A tryptophan on one strand of a CENP-V/GFA domain-containing protein marks this binding site, among isoleucines and acidic loops. The binder is a nanobody, and positions are numbered sequentially along each chain rather than by an antibody scheme.

Target: MRESHQGSCLCGAVRFRTSGALRGVVYCHCSQCRKQSGHFYAATNVADTDIVIEGTESITWYEASGFARRGFCKTCGSLLFWKAMDQDHISVMAGSFDKPTALEGECHIFVGDKGDYYSIDDGLPQFEKSTPAIPVAE

Starting nanobody: QVQLVESGGGLVQAGGSLRLSCAASGSTLSIYNIGWYRQAPGKQRDFLAVILTDGRTKYADSVKGRFTISRDNAKNTAYLQMNSLKVEDTAVYYCAAPDTKTFLTKYWGQGTQVTVSS

A model of the two together, with the target as the first chain:
């Protein structure tokens, strides 16, 4: 198995392991991501077949809009997952992985909805909405 | 666990219509989102449409306006109405229901063949 990674929520009740390729980290500045995470969120994604999640009974899935569900630990509140019902991959919050991750930032999406209290200075591409090449809704 | 069986496939001329059915057993369909997918020989399985438990729908751009997904929870069945069929719609069609705990695992039917002739 190559490129295996693992992580968890803060309290450890939800744990996961990934076994496939991880996309670069996408930073989503939409209002839903900001309200749920307390800032813009940072997520990679992985094929649905390349992740195993333990402690699934401790996940609450919240539907904020449309065809996506936002998964967080019901005990500690850690935001962990974003899953669109029309896709074969799942987004995993980059901060939930145990180091080392080898993850790198890829781009910023929904920057038209960015919070007014911060700047983006990292030189990565910025998109007003989602990028078609990596369908991360919101 | 839900078990799904597709039916309604067959041979149809281009421009024609077919209605596919996805009959569920072993569980009530009402608790599952239902998706339709297809796979042509040598190609990856493609998403076509999804209908949520509350009836909201989403379609792939390639079929929007031509295909309609629906569900009838009283009959424990989902449907895909396919209109204005094209030769490139030829594929094995599958319905699937994501598990309700993580949505990572899908319960798949065995598929039904649709062949569109010119």
């Amino acid at each position: 198995m190559r490129e295996s990674h693992q992580g968890s929520c803060l309290c450890g009740a939800v744990r996961f392991r990934t076994s496939g390729a991880l996309r670069g980290v996408v930073y989503c500045h939409c209002s839903q991501c900001r309200k749920q995470s307390g800032h813009f969120y940072a997520a990679t994604n992985v094929a649905d077949t390349d992740i195993v999640i333990e402690g699934t009974e401790s996940i609450t899935w919240y539907e904020a809009s449309g065809f996506a569900r936002r998964g967080f630990c019901k005990t500690c509140g850690s935001l962990l997952f974003w899953k669109a019902m029309d896709q074969d991959h799942i987004s995993v919050m980059a901060g939930s992985f145990d180091k080392p991750t080898a993850l790198e930032g890829e781009c910023h999406i929904f920057v038209g909805d960015k919070g007014d209290y911060y700047s983006i200075d990292d030189g990565l591409p910025q998109f007003e909405k989602s990028t078609p090449a990596i369908p991360v809704a919101e | 666990q839900v078990q799904l069986v597709e039916s309604g496939g067959g041979l149809v001329q281009a421009g024609g219509s077919l209605r596919l059915s996805c009959a569920a057993s072993g569980s009530t369909l009402s608790i599952y989102n239902i998706g339709w997918y297809r796979q042509a020989p040598g190609k990856q399985r493609d998403f076509l449409a999804v209908i949520l438990t509350d009836g909201r729908t989403k379609y792939a751009d390639s079929v929007k306006g031509r295909f309609t997904i629906s569900r009838d929870n009283a009959k424990n069945t989902a449907y895909l109405q396919m209109n204005s069929l094209k030769v490139e719609d030829t594929a094995v069609y599958y319905c699937a229901a994501p598990d309700t705990k993580t949505f990572l695992t899908k319960y798949w039917g065995q598929g039904t063949q649709v062949t569109v002739s010119s």

All structures and outcomes here come from computation, not experiment. The nanobody's CDR3 lies near that tryptophan, W61, while CDR2 meets the target's F67. Each design changes the baseline, the best nanobody so far.

## Design 1

In CDR3, K101 hydrogen-bonds through its backbone to target W61, and L104 rests against target D48, I51, I53 and I90. How would K101E+L104Y change engagement?

Result: Predicted engagement weakens greatly, with no reliable placement. Tyrosine may crowd the isoleucines, or the charge reversal may be responsible.

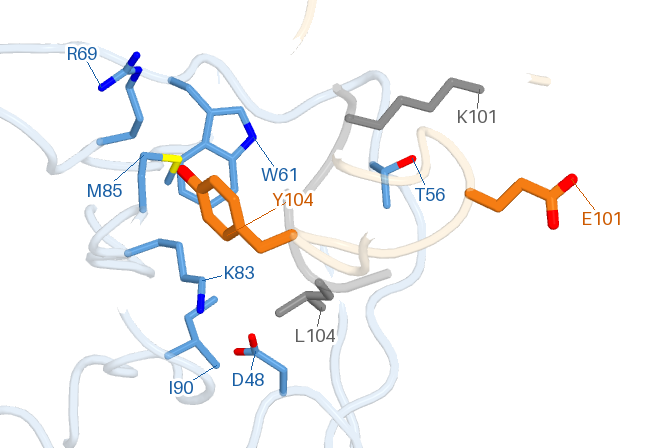
L104Y+K101E laid onto the baseline pose near target D48, W61 and I90, with old side chains gray, new ones orange and target residues blue. Throughout, dashed lines are the polar contacts of just the one model drawn; only those that persist from model to model count as bonds in the text.

## Design 2

CDR3's F103 lies against target W61, R69, K83 and M85, next to L104. Is F103Y+L104V better, worse or a tie?

Result: Better in the prediction, and the new baseline. Y103 keeps those neighbors and adds a hydrogen bond to R69, while V104 gives up target I53. The hydroxyl, the smaller side chain or both could help.

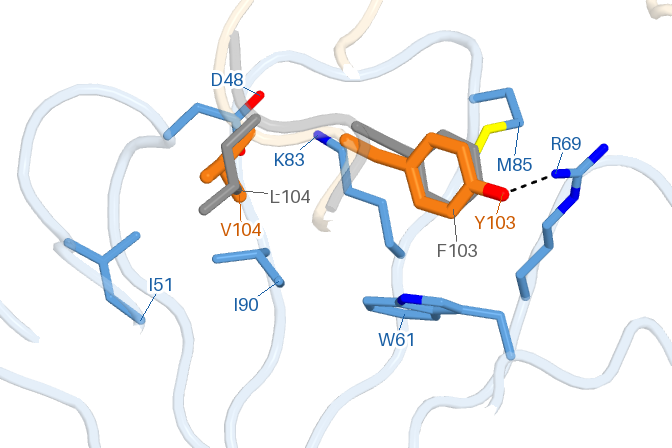
F103Y+L104V among target D48, I51, W61, R69 and M85.

## Design 3

CDR2's R56 forms a salt bridge with target E63 and a hydrogen bond to the G66 backbone. K101 touches target T56 and W61. Could R56K+K101I weaken the interaction?

Result: Unlikely; it is predicted to strengthen it and becomes the baseline. K56 loses both polar links but lies against F67, and I101 keeps lysine's contacts. Elsewhere, binder T105 replaces K106 as the partner of target D48, and binder Y37 reaches target D88. That rearrangement may offset the losses.

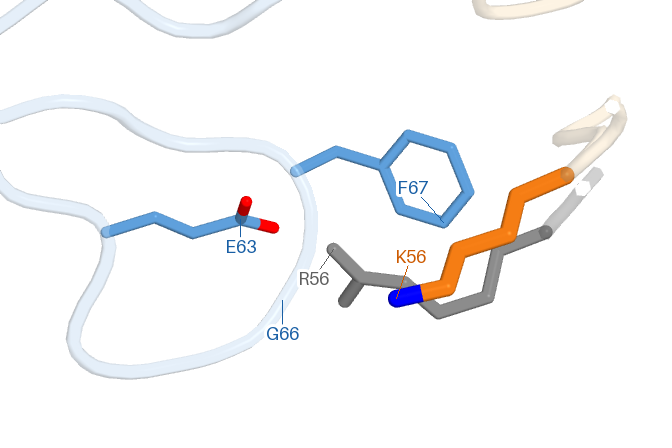
R56K beside target E63, G66 and F67.

## Design 4

CDR3's T102 sits against target I53 and T56, and V104 against target D48 and I90. Would T102S+V104L make binding worse or better?

Result: Much worse by prediction, with no dependable pose. Leucine was accommodated at the start, which casts some suspicion on serine's missing methyl group.

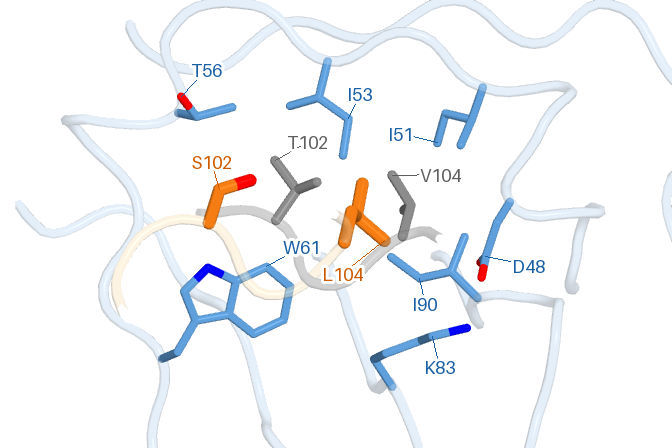
V104L+T102S near target D48, I53, T56 and I90.

## Design 5

CDR2's L52 touches target F67 and M85. T105, in CDR3, hydrogen-bonds to target D48 through both backbone and side chain. Would L52I+T105R be a gain or a loss?

Result: A predicted loss. I52 keeps only F67, and R105 finds no lasting partner. Binder K106 gains salt bridges to target D48 and D88, but these apparently cannot replace the close fit that is lost.

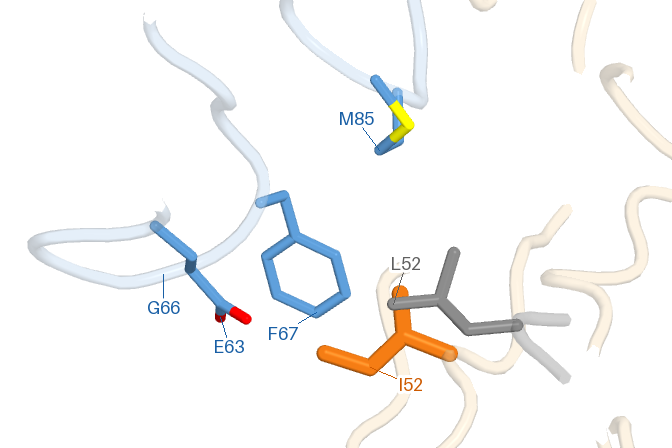
L52I near target F67 and M85.

## Design 6

CDR2's T57 only grazes target F67, whereas T102 nestles against target I53 and T56. How would T57W+T102Y change engagement?

Result: Modelled engagement falls sharply, and the pose becomes uncertain. Both changes add large rings, and position 102 probably has less room to spare.

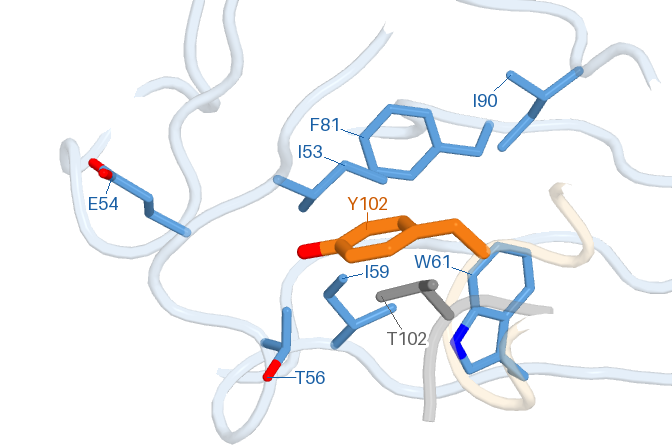
T102Y laid onto the baseline pose near target I53, T56 and W61.

## Design 7

Y103 contacts target W61, R69 and M85, and T105 holds target D48. Is Y103H+T105S better, worse or a tie?

Result: Far worse as computed, without a trustworthy complex. Histidine offers a smaller, more polar ring and serine drops a methyl, so either could loosen the packing.

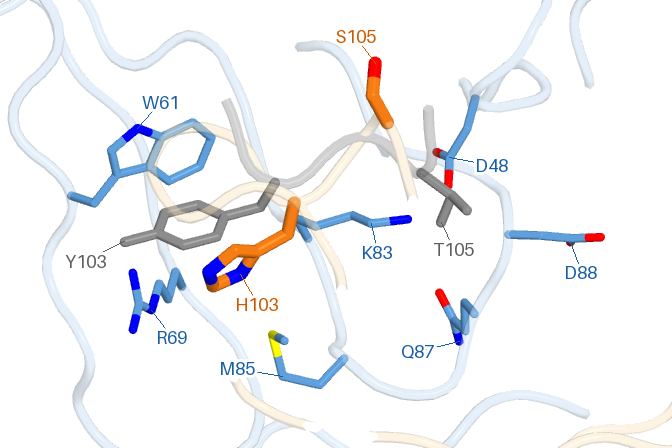
Y103H+T105S among target D48, W61, R69 and M85.

## Design 8

Y103 leans on target W61, R69 and M85, and V104 on target D48 and I90. Could Y103F+V104L weaken the interaction?

Result: Yes, the predicted weakening is large, and no pose is convincing. This restores the starting pair, which did dock, so its effect may depend on the residues now at binder positions 56 and 101.

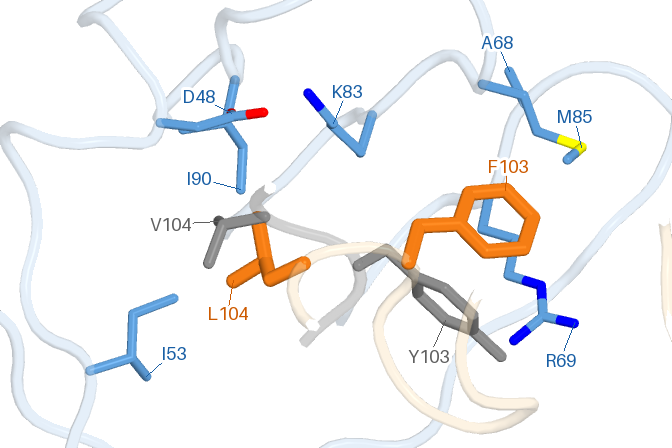
Y103F+V104L near target D48, I53, R69 and I90.

## Design 9

CDR2's K58 lies along target F67 and forms a salt bridge with D86. Y103 sits against target W61, R69 and M85. Would K58Y+Y103L make binding worse or better?

Result: Much worse, the prediction says, with the placement unresolved. A charge pair and an aromatic face vanish together, and either may matter.

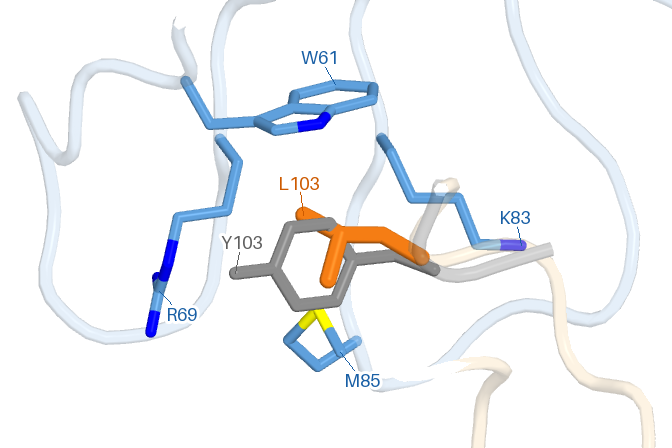
Y103L beside target W61, R69, K83 and M85.

## Design 10

K56 rests on target F67, and Y103 on target W61, R69 and M85. Would K56H+Y103S be a gain or a loss?

Result: A large predicted loss, leaving no credible pose. Serine probably leaves the ring's space unfilled, though histidine may contribute.

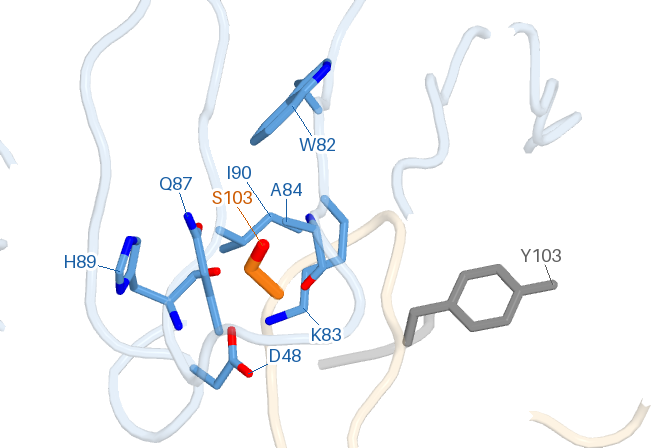
Y103S laid onto the baseline pose near target D48, K83 and I90.

## Design 11

I101 touches target T56 and bonds through its backbone to W61, while T105 bonds to target D48. How would I101M+T105P change engagement?

Result: It is expected to weaken greatly, and the binder cannot be placed with confidence. Proline lacks both a backbone NH and a hydroxyl, so it may break the link to D48.

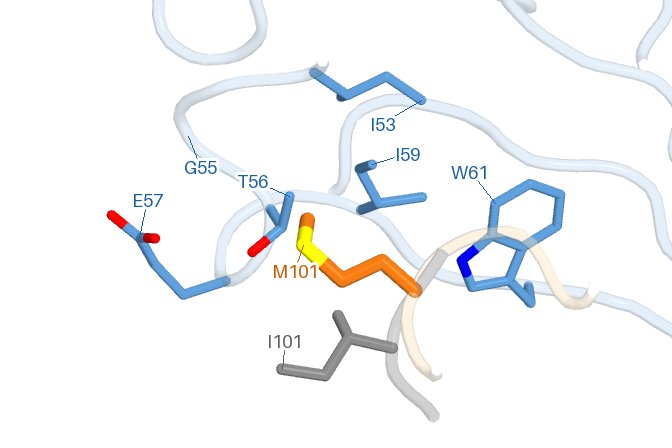
I101M laid onto the baseline pose near target T56, E57 and W61.

## Design 12

T102 meets target I53 and T56, and T105 lends its hydroxyl to target D48. Is T102S+T105V better, worse or a tie?

Result: Far worse in the model, and the pose shifts. V105 keeps the backbone bond to D48, but S102 moves to target W61, which binder I101 and Y103 both lose. Threonine at 102 may hold the loop in register.

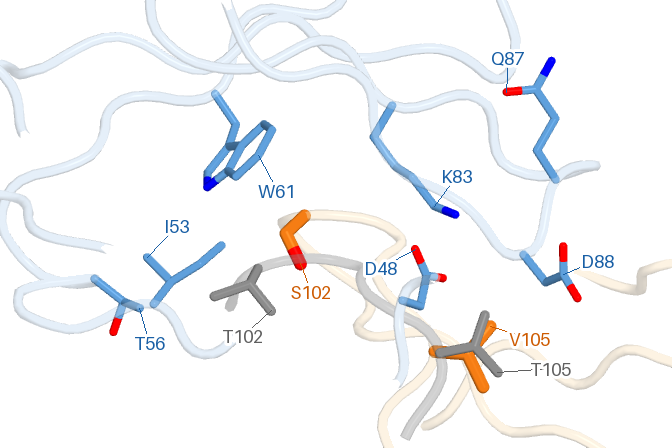
T105V+T102S near target D48, I53, T56 and W61.

## Design 13

T57 brushes target F67, and I101 contacts target T56 and W61. Could T57N+I101M weaken the interaction?

Result: Unlikely; predicted binding stays similar, and the baseline stands. N57 remains peripheral, while M101 keeps its contacts and adds target E57. Methionine seems tolerated, pointing to proline as the problem in design 11.

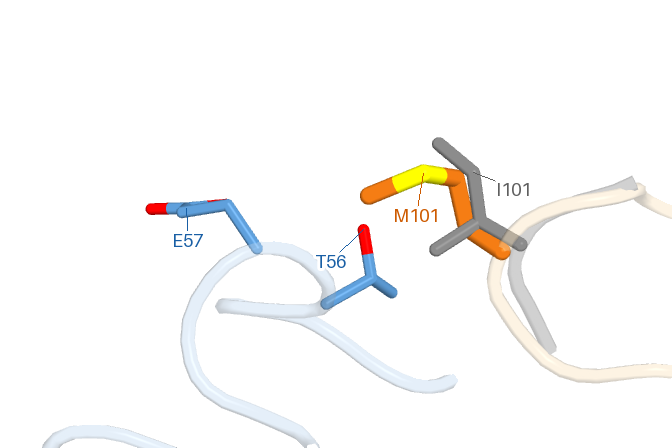
I101M beside target T56 and E57.

## Design 14

T57 sits at the edge of target F67, and T105 packs against and bonds to target D48. Would T57I+T105I make binding worse or better?

Result: Better by prediction, and the new baseline. I105 keeps the backbone bond and packs against both D48 and D88, while I57 still makes little contact. Binder K56 gains a salt bridge to target E63, and V104 trades target I90 for I51. Broader packing at 105 plausibly outweighs the lost hydroxyl.

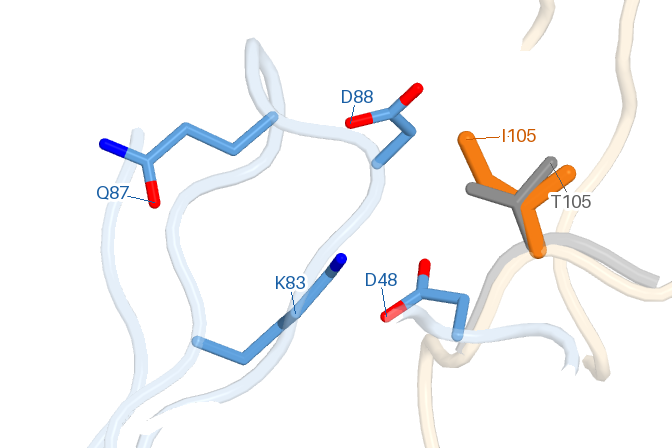
T105I near target D48, K83, Q87 and D88.

## Design 15

K56 now pairs with target E63 and lies on F67. I101 touches target T56 and bonds to W61. Would K56R+I101A be a gain or a loss?

Result: A predicted gain, carried forward as the baseline. R56 keeps both contacts and regains the hydrogen bond to target G66, despite nearing the positive R69. A101 retains only the backbone bond. Arginine's extra donors may help, although design 3 improved while losing them.

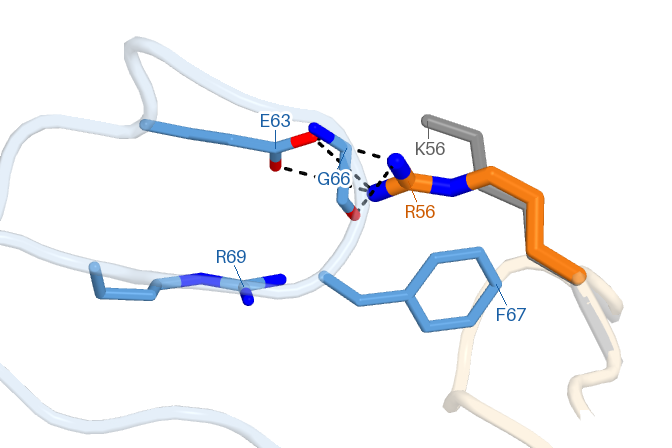
K56R among target E63, G66, F67 and R69.

## Design 16

A101 bonds through its backbone to target W61, and T102 packs against target I53 and T56. How would A101I+T102S change engagement?

Result: Predicted engagement weakens. S102 again moves to W61, binder Y103 leaves it, and the I101 backbone switches to target R69. Isoleucine served in earlier baselines, so serine is the likelier cause.

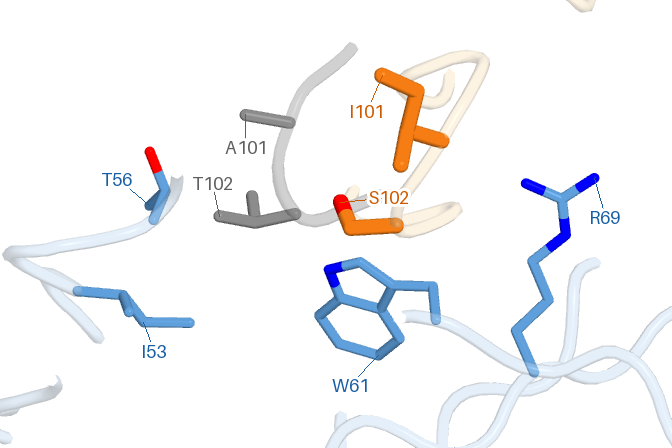
T102S+A101I near target I53, T56, W61 and R69.

## Design 17

L52 lies against target F67 and M85, and T102 against target I53 and T56. Is L52Y+T102I better, worse or a tie?

Result: Far worse as predicted, with no reliable arrangement. Both changes add bulk where the fit may already be close.

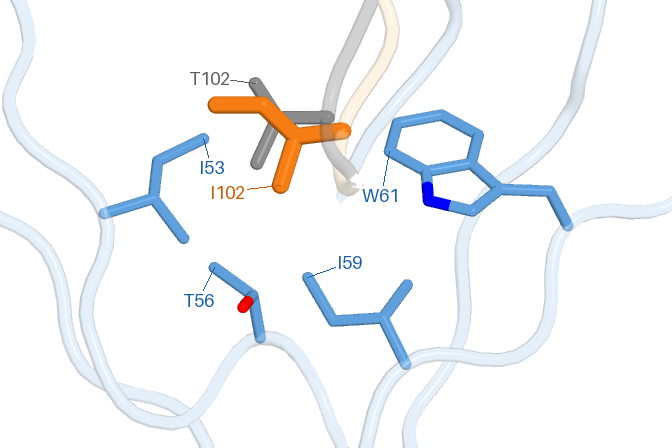
T102I laid onto the baseline pose near target I53, T56 and W61.

## Design 18

R56 engages target E63, G66 and F67, and A101 bonds to target W61. Could R56Y+A101F weaken the interaction?

Result: Yes, the computed loss is large, and the pose is in doubt. Tyrosine cannot form the salt bridge, and phenylalanine may be too bulky for the loop.

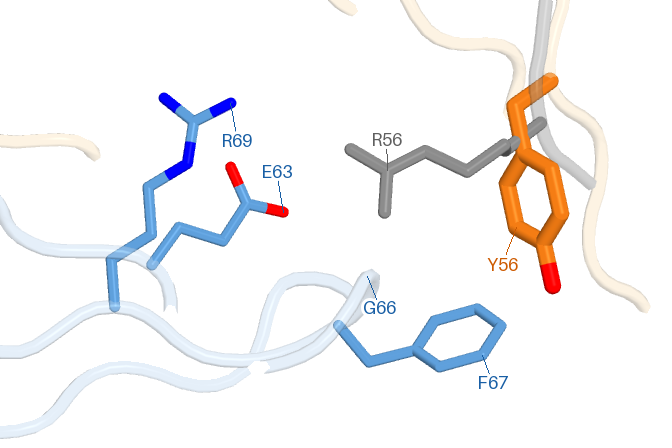
R56Y beside target E63, G66, F67 and R69.

## What the target wants

The best nanobody is design 15, which carries T57I+K101A+F103Y+L104V+T105I. It is predicted to bind far better than the start, with a confidently modelled interface.

Final nanobody: QVQLVESGGGLVQAGGSLRLSCAASGSTLSIYNIGWYRQAPGKQRDFLAVILTDGRIKYADSVKGRFTISRDNAKNTAYLQMNSLKVEDTAVYYCAAPDTATYVIKYWGQGTQVTVSS

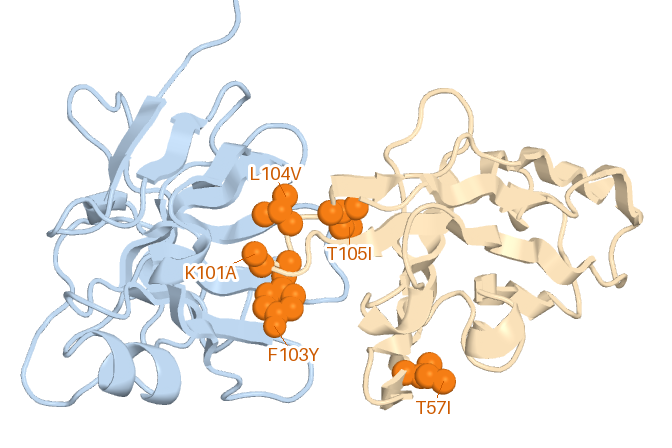
The final complex, target pale blue and binder pale orange, with side chains that differ from the start as orange spheres.

Changes always came in pairs, so individual preferences are inferences. In CDR3, the predictions favor threonine at 102 against target I53 and T56, tyrosine at 103 against W61, R69 and M85, and a compact valine at 104 beside D48 and I51. Isoleucine suits 105, packing against target D48 and D88 while its backbone bonds to D48. Position 101 accepts several side chains, including alanine, and mainly supplies a backbone bond to target W61.

In CDR2, they favor leucine at 52 against target F67 and M85, a long positive side chain at 56 for E63, and lysine at 58 for D86. Position 57 is peripheral. Framework Y37, F47 and W108 pack against target D86 and D88.

The predictions argue against replacing T102 or Y103, placing proline or arginine at 105, and adding aromatic rings at the other contact positions tried.